# Exploring a nanobody interface with an Opitutae DUF3788 protein

The target is a DUF3788 family protein from Opitutae.

Target sequence: MPENAFVNCPVPPTEAGVAVALGSAKFVWDEFRATLVREKIADSQVWKTHSPKWGWSLRMLKKKRTIVWLSPGRGEFAALFILGARAVAAARAAKLPRAVVAALDGAPKYPEGTGLRLVVKSPRSLRALRQLATIKAAN

Starting nanobody, numbered sequentially along the chain: EVQLVESGGGVVQPGGSLRLSCVASRILDRGRGMAWYRQTPGNQRDWLATISSDGYTFYADSVKGRFTVSRDNAKNTVYLQMNSLRPEDTALYYCRDSTGDYWGQGTLVTVSS

This is the structural model for those sequences.
């Protein structure tokens, strides 16, 4: 689990602060958010923190439904999808990279769904992120 | 392997405007963004703005409302329109693509007060 770059921060991160933390991964962070808006998968975003020690995560929303949680680390970020049973079945039927399927197989299961977490460093992750966001939105 | 050349810097009075250009050696495809940075002496480069491959933009609070980033993919060019310039905008301005591998020489903007 990459350490959140904004632990013990009393206020939500700024765009410039995220840019400092992510370095070149900021490009992927921005491109993914742009994709979600362009494809109408998400329509708003809100920063949330559960506690100072957990840090801040960006909640990407369609209306009131969470599509994905984005947690900024240093040089990378984590994308967390909470997938219900229909979404998990759709993800297994899709042609996702083997590493993503393996992550899905090992993902913790919660009452609200399966917690699929991906660490994102480079543009290579964008295709899988887009596929998962589409699956989440449709299911 | 992508080379980026910044231009359009100069000397302007406070309140003035400049338009910077960043020309890329290759057409940037989908999945690539472009960003503008600036650097003052003795400091690290500060991120100012990103434009996504499909034209969505993101800005640092310090420039939001005054600066506009745009792209012309046919010309392999990204622009930074800088309005309402302030003395604190004096800096070397750099562009980058999503690879992040290269920093060019930059283009100098001086806002004299």
């Amino acid at each position: 689990m990459p350490e959140n770059a904004f632990v013990n921060c009393p206020v939500p991160p700024t765009e410039a602060g995220v840019a400092v933390a992510l370095g070149s991964a900021k490009f992927v962070w921005d491109e993914f958010r742009a994709t979600l808006v362009r494809e109408k998968i998400a329509d708003s975003q809100v920063w949330k923190t559960h506690s100072p020690k957990w840090g801040w995560s960006l909640r990407m929303l369609k209306k009131k439904r969470t599509i994905v949680w984005l947690s900024p680390g240093r040089g990378e970020f984590a994308a967390l999808f909470i997938l219900g049973a229909r979404a998990v079945a759709a993800a297994r039927a899709a042609k996702l990279p083997r590493a993503v399927v393996a992550a899905l197989d090992g993902a913790p299961k919660y009452p609200e769904g399966t917690g699929l977490r991906l660490v994102v460093k480079s543009p290579r992750s964008l295709r899988a992120l887009r596929q998962l966001a589409t699956i989440k939105a449709a299911n | 392997e992508v080379q980026l050349v910044e231009s359009g810097g100069g000397v302007v009075q406070p309140g003035g405007s400049l338009r910077l250009s960043c020309v890329a050696s290759r057409i940037l495809d989908r999945g690539r963004g472009m960003a503008w940075y600036r650097q003052t002496p003795g400091n690290q480069r500060d991120w100012l703005a990103t434009i996504s491959s499909d034209g969505y933009t993101f800005y640092a609070d310090s420039v939001k409302g005054r600066f506009t980033v745009s792209r012309d993919n046919a010309k392999n060019t990204v622009y930074l329109q800088m309005n309402s310039l302030r003395p604190e905008d004096t800096a070397l301005y750099y562009c980058r693509d999503s690879t992040g591998d290269y920093w060019g020489q930059g283009t100098l903007v001086t806002v004299s007060s």

All structures here are computed, and every statement about binding is a prediction drawn from a modelled interface rather than a measurement.

## Design 1: positions 52 and 56

Two substitutions in the binder's CDR2, Ser52 to Thr and Tyr56 to Glu, make predicted affinity far lower than in the starting nanobody, our initial reference. Ser52 only grazes the target's Glu31 and Ala34, while Tyr56 packs against its Ala34, Val37 and Arg38. The variant has no reliable pose. Replacing an aromatic ring with a charge may be costly, but the two effects cannot be separated.

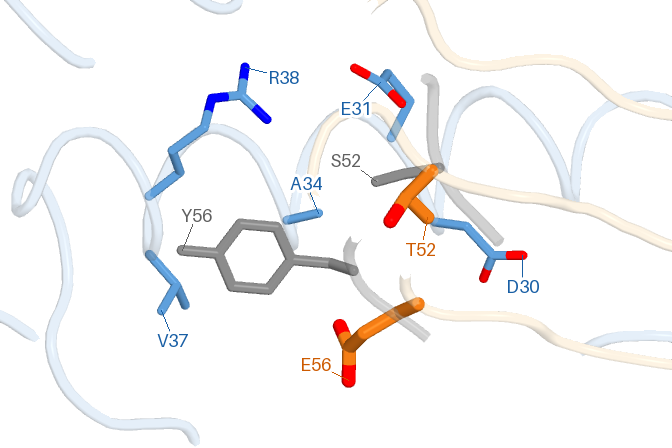
Ser52 to Thr and Tyr56 to Glu near target Asp30, Glu31, Ala34, Val37 and Arg38, with old side chains gray, new ones orange and target residues blue. These views use one predicted model apiece and draw its polar contacts as dashes; a bond that most other predictions lack is treated as absent in the text.

## Design 2: position 56

With Tyr56 to Trp alone, the modelled interaction gets much weaker. Tryptophan is still aromatic, yet no dependable pose emerges. Its larger double ring may fit less well where tyrosine lies against the target's Ala34, Val37 and Arg38.

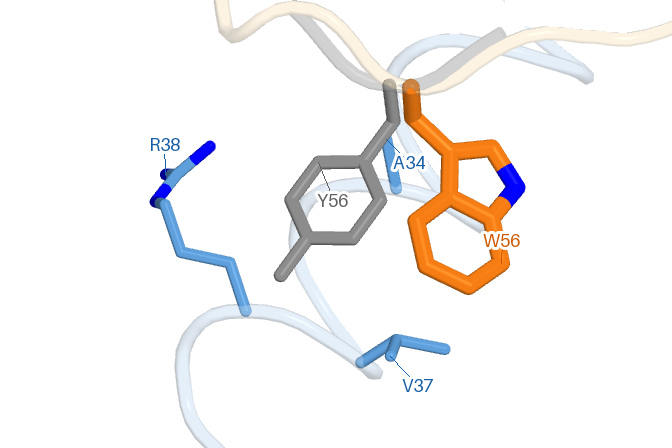
Tyr56 to Trp beside target Ala34, Val37 and Arg38.

## Design 3: position 32

Changing Arg32 to Phe in CDR1 gives a far lower predicted affinity. The arginine makes only glancing contact with the target's Glu31, and the model cannot place the variant with confidence. A positive charge near that acidic residue may help, but so little contact does not explain so large a loss.

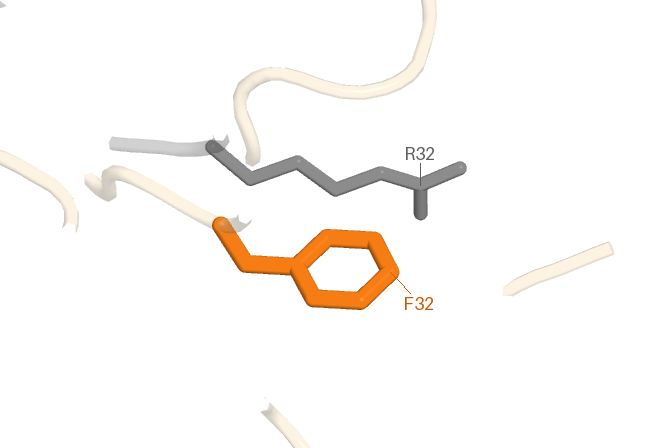
Arg32 to Phe, laid onto the reference pose, with no target residue close enough to draw.

## Design 4: position 98

Ser98 to Phe, in CDR3, weakens the modelled interaction greatly. The serine rests against the target's Phe27. Two phenyl rings could in principle pack together, but the variant finds no convincing pose, so there is no sign that they do.

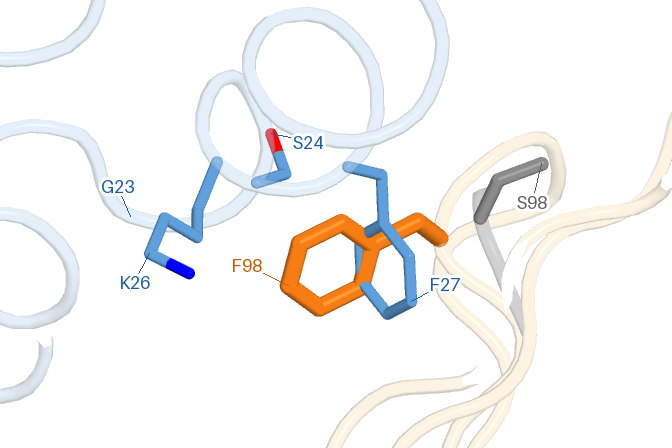
Ser98 to Phe, laid onto the reference pose, near target Gly23, Ser24, Lys26 and Phe27.

## Design 5: positions 52 and 98

Predicted affinity is far lower when Ser52 to Tyr is combined with Ser98 to Val. The serines lie by the target's Glu31 and Ala34, and by its Phe27, respectively, and replacing them leaves the pose uncertain. Tyrosine may be too bulky at 52, though valine could also be responsible.

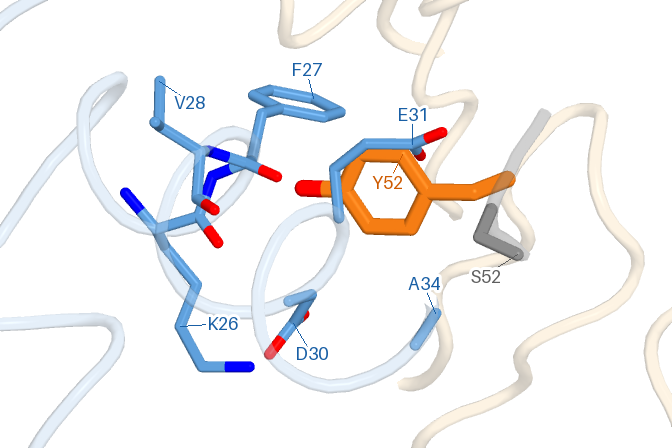
Ser52 to Tyr, laid onto the reference pose, near target Phe27, Asp30, Glu31 and Ala34.

## Design 6: position 54

Asp54 to Tyr, in CDR2, makes the modelled interaction stronger. The aspartate packs against the target's Arg38 and forms a salt bridge with it. Tyrosine gives up the bridge, keeps the packing and also reaches the target's Thr35. An exposed salt bridge competes with water, so a ring covering more of the helix plausibly contributes more. This design becomes the reference.

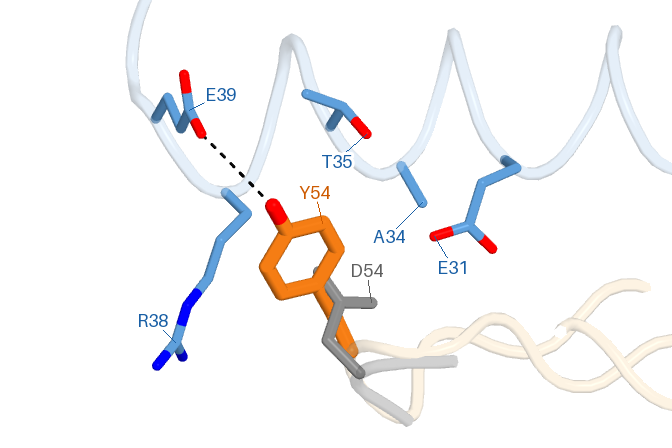
Asp54 to Tyr among target Glu31, Ala34, Thr35, Arg38 and Glu39.

## Design 7: position 98

On the Tyr54 reference, Ser98 to Trp gives a much lower predicted affinity. The serine's contact with the target's Phe27 gives way to a complex with no trustworthy pose. In this sequence background, the large ring apparently finds no settled place.

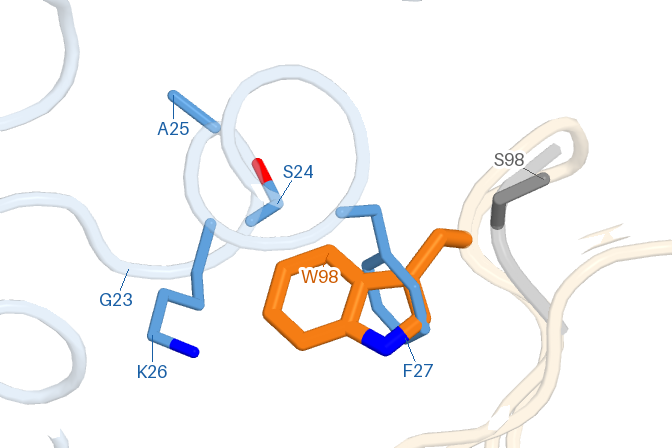
Ser98 to Trp, laid onto the reference pose, near target Gly23, Ser24, Lys26 and Phe27.

## Design 8: positions 35 and 56

Pairing Ala35 to Trp in CDR1 with Tyr56 to Glu leaves the modelled interaction far weaker. In the reference, Ala35 touches the target's Phe27 and Tyr56 covers its Ala34, Val37 and Arg38. The variant cannot be placed reliably. Crowding at 35 and lost packing at 56 are both plausible causes.

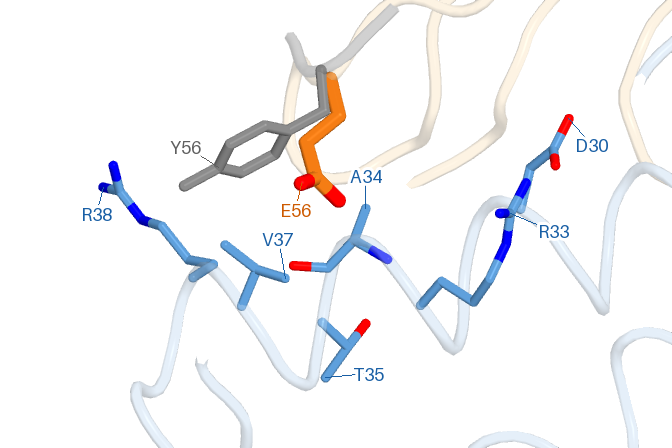
Tyr56 to Glu, laid onto the reference pose, near target Arg33, Ala34, Val37 and Arg38.

## Design 9: positions 53 and 56

Ser53 to Tyr together with Tyr56 to Ile sends predicted affinity far lower. The binder's Ser53 hydrogen-bonds to the target's Glu31 through both backbone and side chain, a short-range arrangement that tyrosine is unlikely to reproduce. Isoleucine is hydrophobic but lacks the flat face of Tyr56. No credible pose remains, and either substitution could be the reason.

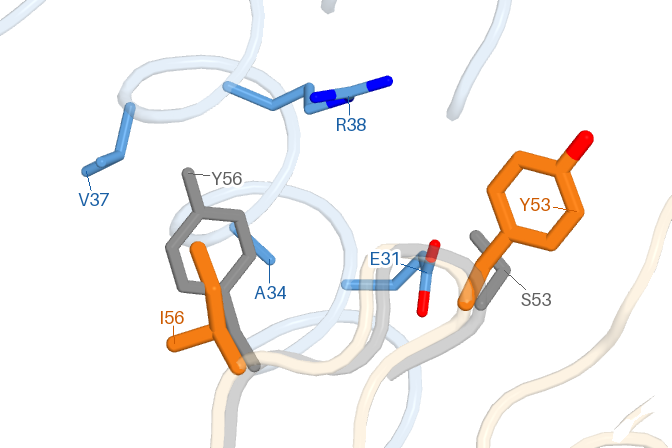
Ser53 to Tyr and Tyr56 to Ile near target Glu31, Ala34, Val37 and Arg38.

## Design 10: positions 52 and 98

The substitutions Ser52 to Ala and Ser98 to Thr make the modelled interaction much weaker. Both are modest: one removes a hydroxyl near the target's Glu31 and Ala34, and the other adds a methyl beside its Phe27. The pose nevertheless becomes unreliable, which these few contacts do not explain.

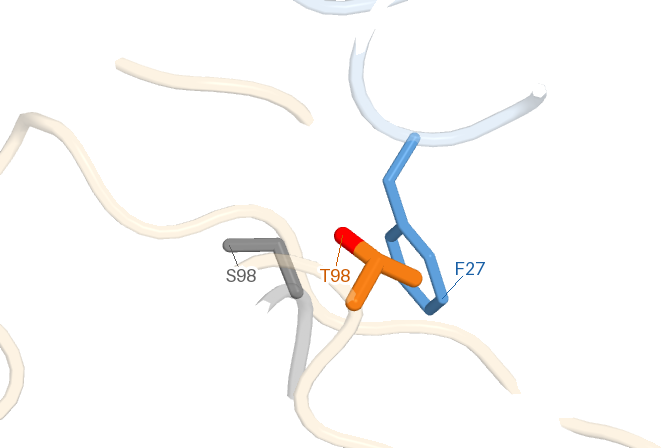
Ser98 to Thr, laid onto the reference pose, beside target Phe27.

## Design 11: positions 52 and 56

With Ser52 to Ile and Tyr56 to Asn, predicted affinity is again far lower. Isoleucine removes the hydroxyl near the target's Glu31, while asparagine offers little to pack against its Ala34, Val37 and Arg38. The model settles on no pose, and the loss cannot be assigned to one position.

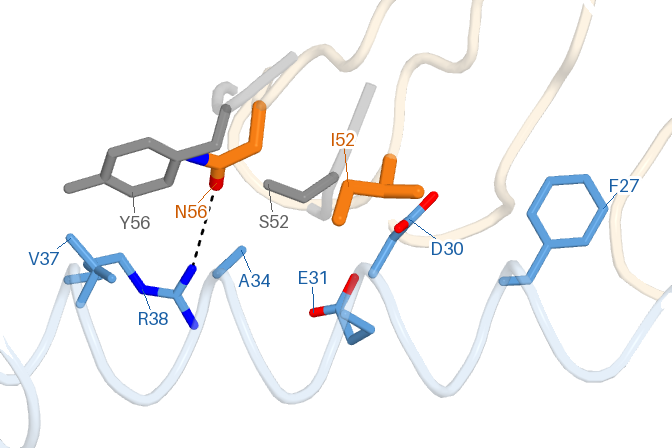
Ser52 to Ile and Tyr56 to Asn near target Asp30, Glu31, Ala34, Val37 and Arg38.

## Design 12: position 58

Phe58 to His, in CDR2, lowers predicted affinity. Phenylalanine packs against the target's Asp30 and Arg33, whereas histidine meets its Gly23 and Ser24 because the nanobody adopts a different pose. The smaller, more polar ring seems less able to hold the original arrangement.

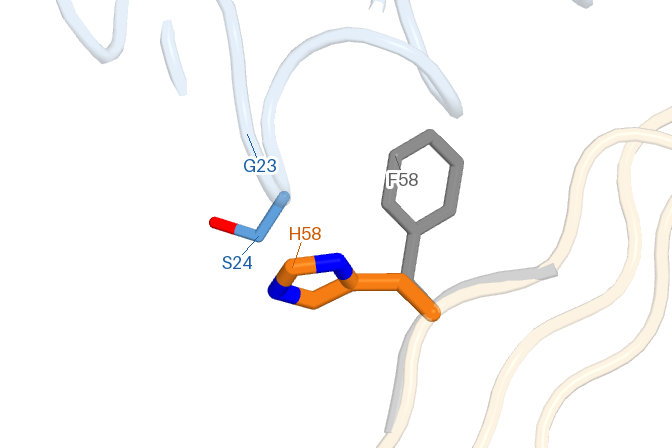
Phe58 to His near target Gly23 and Ser24, with the reference binder laid onto the new pose.

## Design 13: positions 35 and 50

Combining Ala35 to Leu with Thr50 to Ser in CDR2 leaves predicted affinity essentially unchanged. The pose, however, is different. Leucine keeps alanine's contact with the target's Phe27, while position 50 trades packing and a hydrogen bond with the target's Asp30 for contact with Phe27. Gains and losses may cancel, and neither substitution is kept.

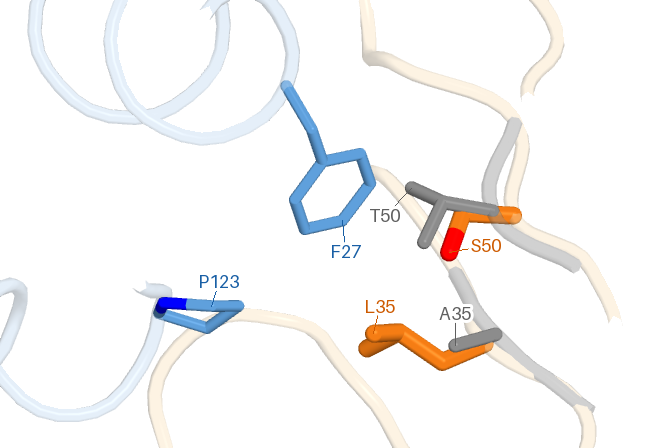
Ala35 to Leu and Thr50 to Ser near target Phe27 and Pro123, with the reference binder laid onto the new pose.

## Design 14: position 101

Asp101 to Lys, in CDR3, gives a higher predicted affinity. Neither side chain touches the target consistently, so contacts do not explain the gain. Reversing the charge might alter the loop's shape or its longer-range electrostatics. The reference now carries Tyr54 and Lys101.

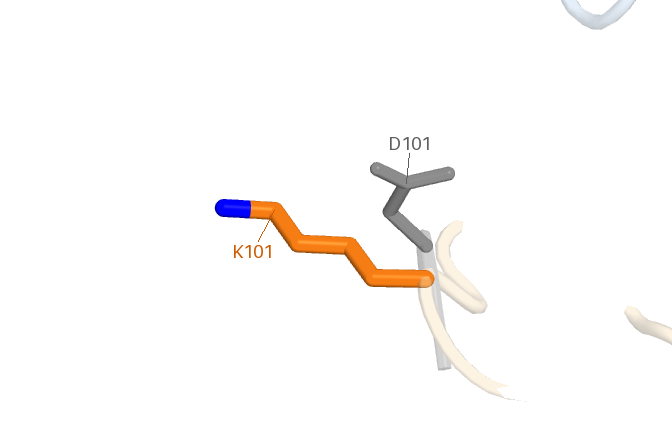
Asp101 to Lys, with no target residue close enough to draw.

## Design 15: position 56

In this new background, Tyr56 to Trp makes the modelled interaction weaker. Unlike in design 2, a pose holds, and tryptophan packs against the same target residues as tyrosine: Ala34, Val37 and Arg38. The extra bulk finds no new partner, which suggests that tyrosine already matches this patch better.

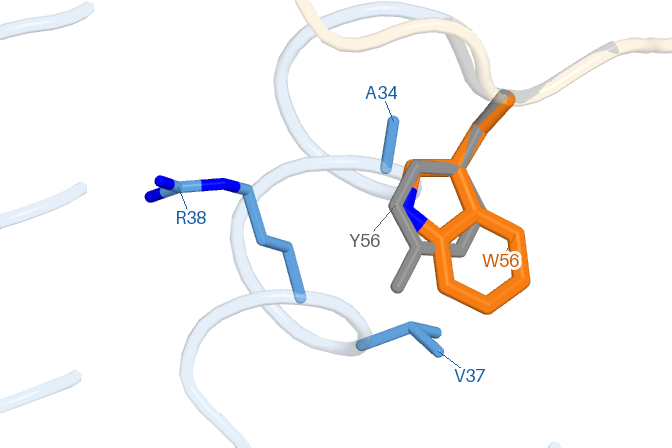
Tyr56 to Trp against target Ala34, Val37 and Arg38.

## Design 16: position 33

Predicted affinity is much lower after Gly33 to Arg in CDR1. The glycine sits just within reach of the target's Phe27 and Glu31. Arginine could in principle pair with Glu31, but the variant has no dependable pose. There may be too little room, or the loop may need glycine's backbone freedom.

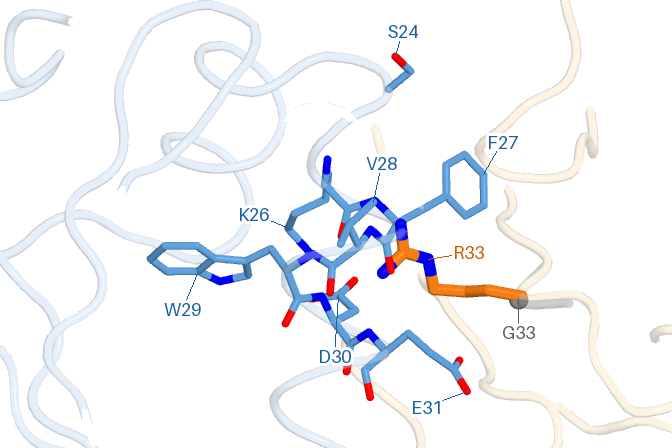
Gly33 to Arg, laid onto the reference pose, near target Phe27, Val28, Asp30 and Glu31.

## Design 17: positions 52 and 98

Ser52 to Thr with Ser98 to Trp makes the modelled interaction stronger. Where Ser52 only brushes the target's Glu31 and Ala34, threonine packs against both and against Asp30, plausibly filling a small gap with its methyl. Position 98 leaves the target's Phe27, and the tryptophan rests on its Pro123, a ring well suited to aromatic packing.

Elsewhere, the binder's Arg96 now packs against the target's Ser24 and Phe27, its Tyr54 gains a hydrogen bond to target Glu39, and its Phe58 loses a contact with target Ala34. Both substitutions are kept, though neither can take the credit alone. Each appears in an earlier design with far lower predicted affinity (1 and 7), so their effects seem to depend on the surrounding sequence.

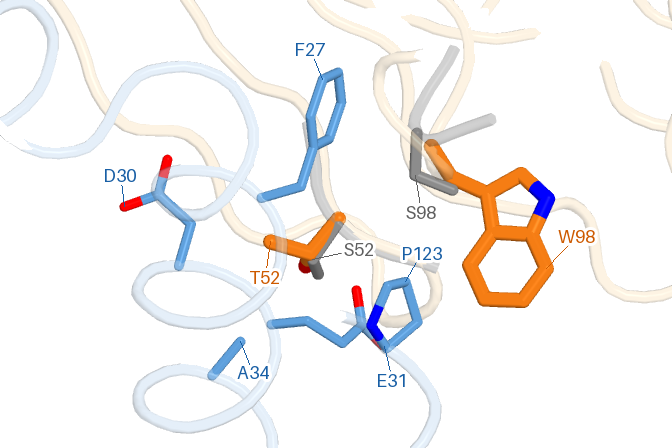
Ser52 to Thr and Ser98 to Trp near target Phe27, Asp30, Glu31, Ala34 and Pro123.

## What the target asks of a binder

Design 17 is the best overall, carrying Thr52, Tyr54, Trp98 and Lys101. Its interface is modelled with confidence, and its predicted affinity is far higher than the starting nanobody's.

Final sequence: EVQLVESGGGVVQPGGSLRLSCVASRILDRGRGMAWYRQTPGNQRDWLATITSYGYTFYADSVKGRFTVSRDNAKNTVYLQMNSLRPEDTALYYCRDWTGKYWGQGTLVTVSS

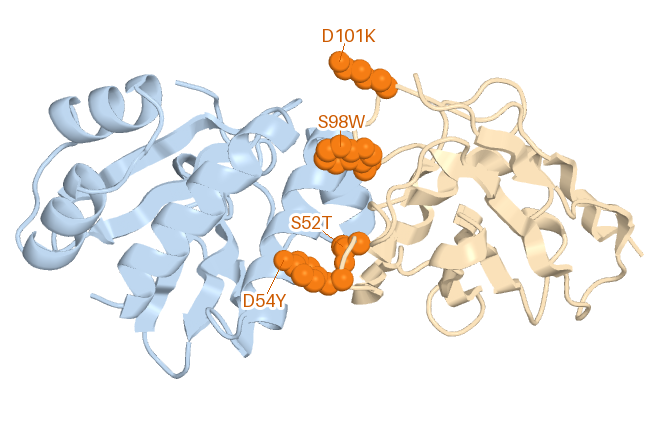
The whole final complex, target pale blue and binder pale orange, with side chains that differ from the start as orange spheres.

The predictions favor a binder whose CDR2 follows the target's helical surface from Asp30 to Glu39. Small hydroxyl-bearing residues suit the acidic end: the binder's Thr50 hydrogen-bonds to Asp30, Ser53 does so to Glu31, and Thr52 packs against both. Aromatic rings suit the rest, with Tyr54 on the target's Ala34, Thr35 and Arg38, Tyr56 on Ala34, Val37 and Arg38, and Phe58 on Asp30 and Arg33.

Beyond CDR2, the binder's Ala35 and Arg96 meet the target's Phe27, and framework Trp47, never varied here, covers target Glu15, Ala16, Ala19 and Lys26. The models also favor Lys101, without a steady contact, and Trp98 on target Pro123, though only in the company of Thr52 and Lys101.

The predictions argue against replacing the binder's Tyr56, even with another aromatic, and against histidine at 58, phenylalanine at 32 or arginine at 33. Large rings at 35, 52 and 53 are also suspect, although they appear only in paired substitutions.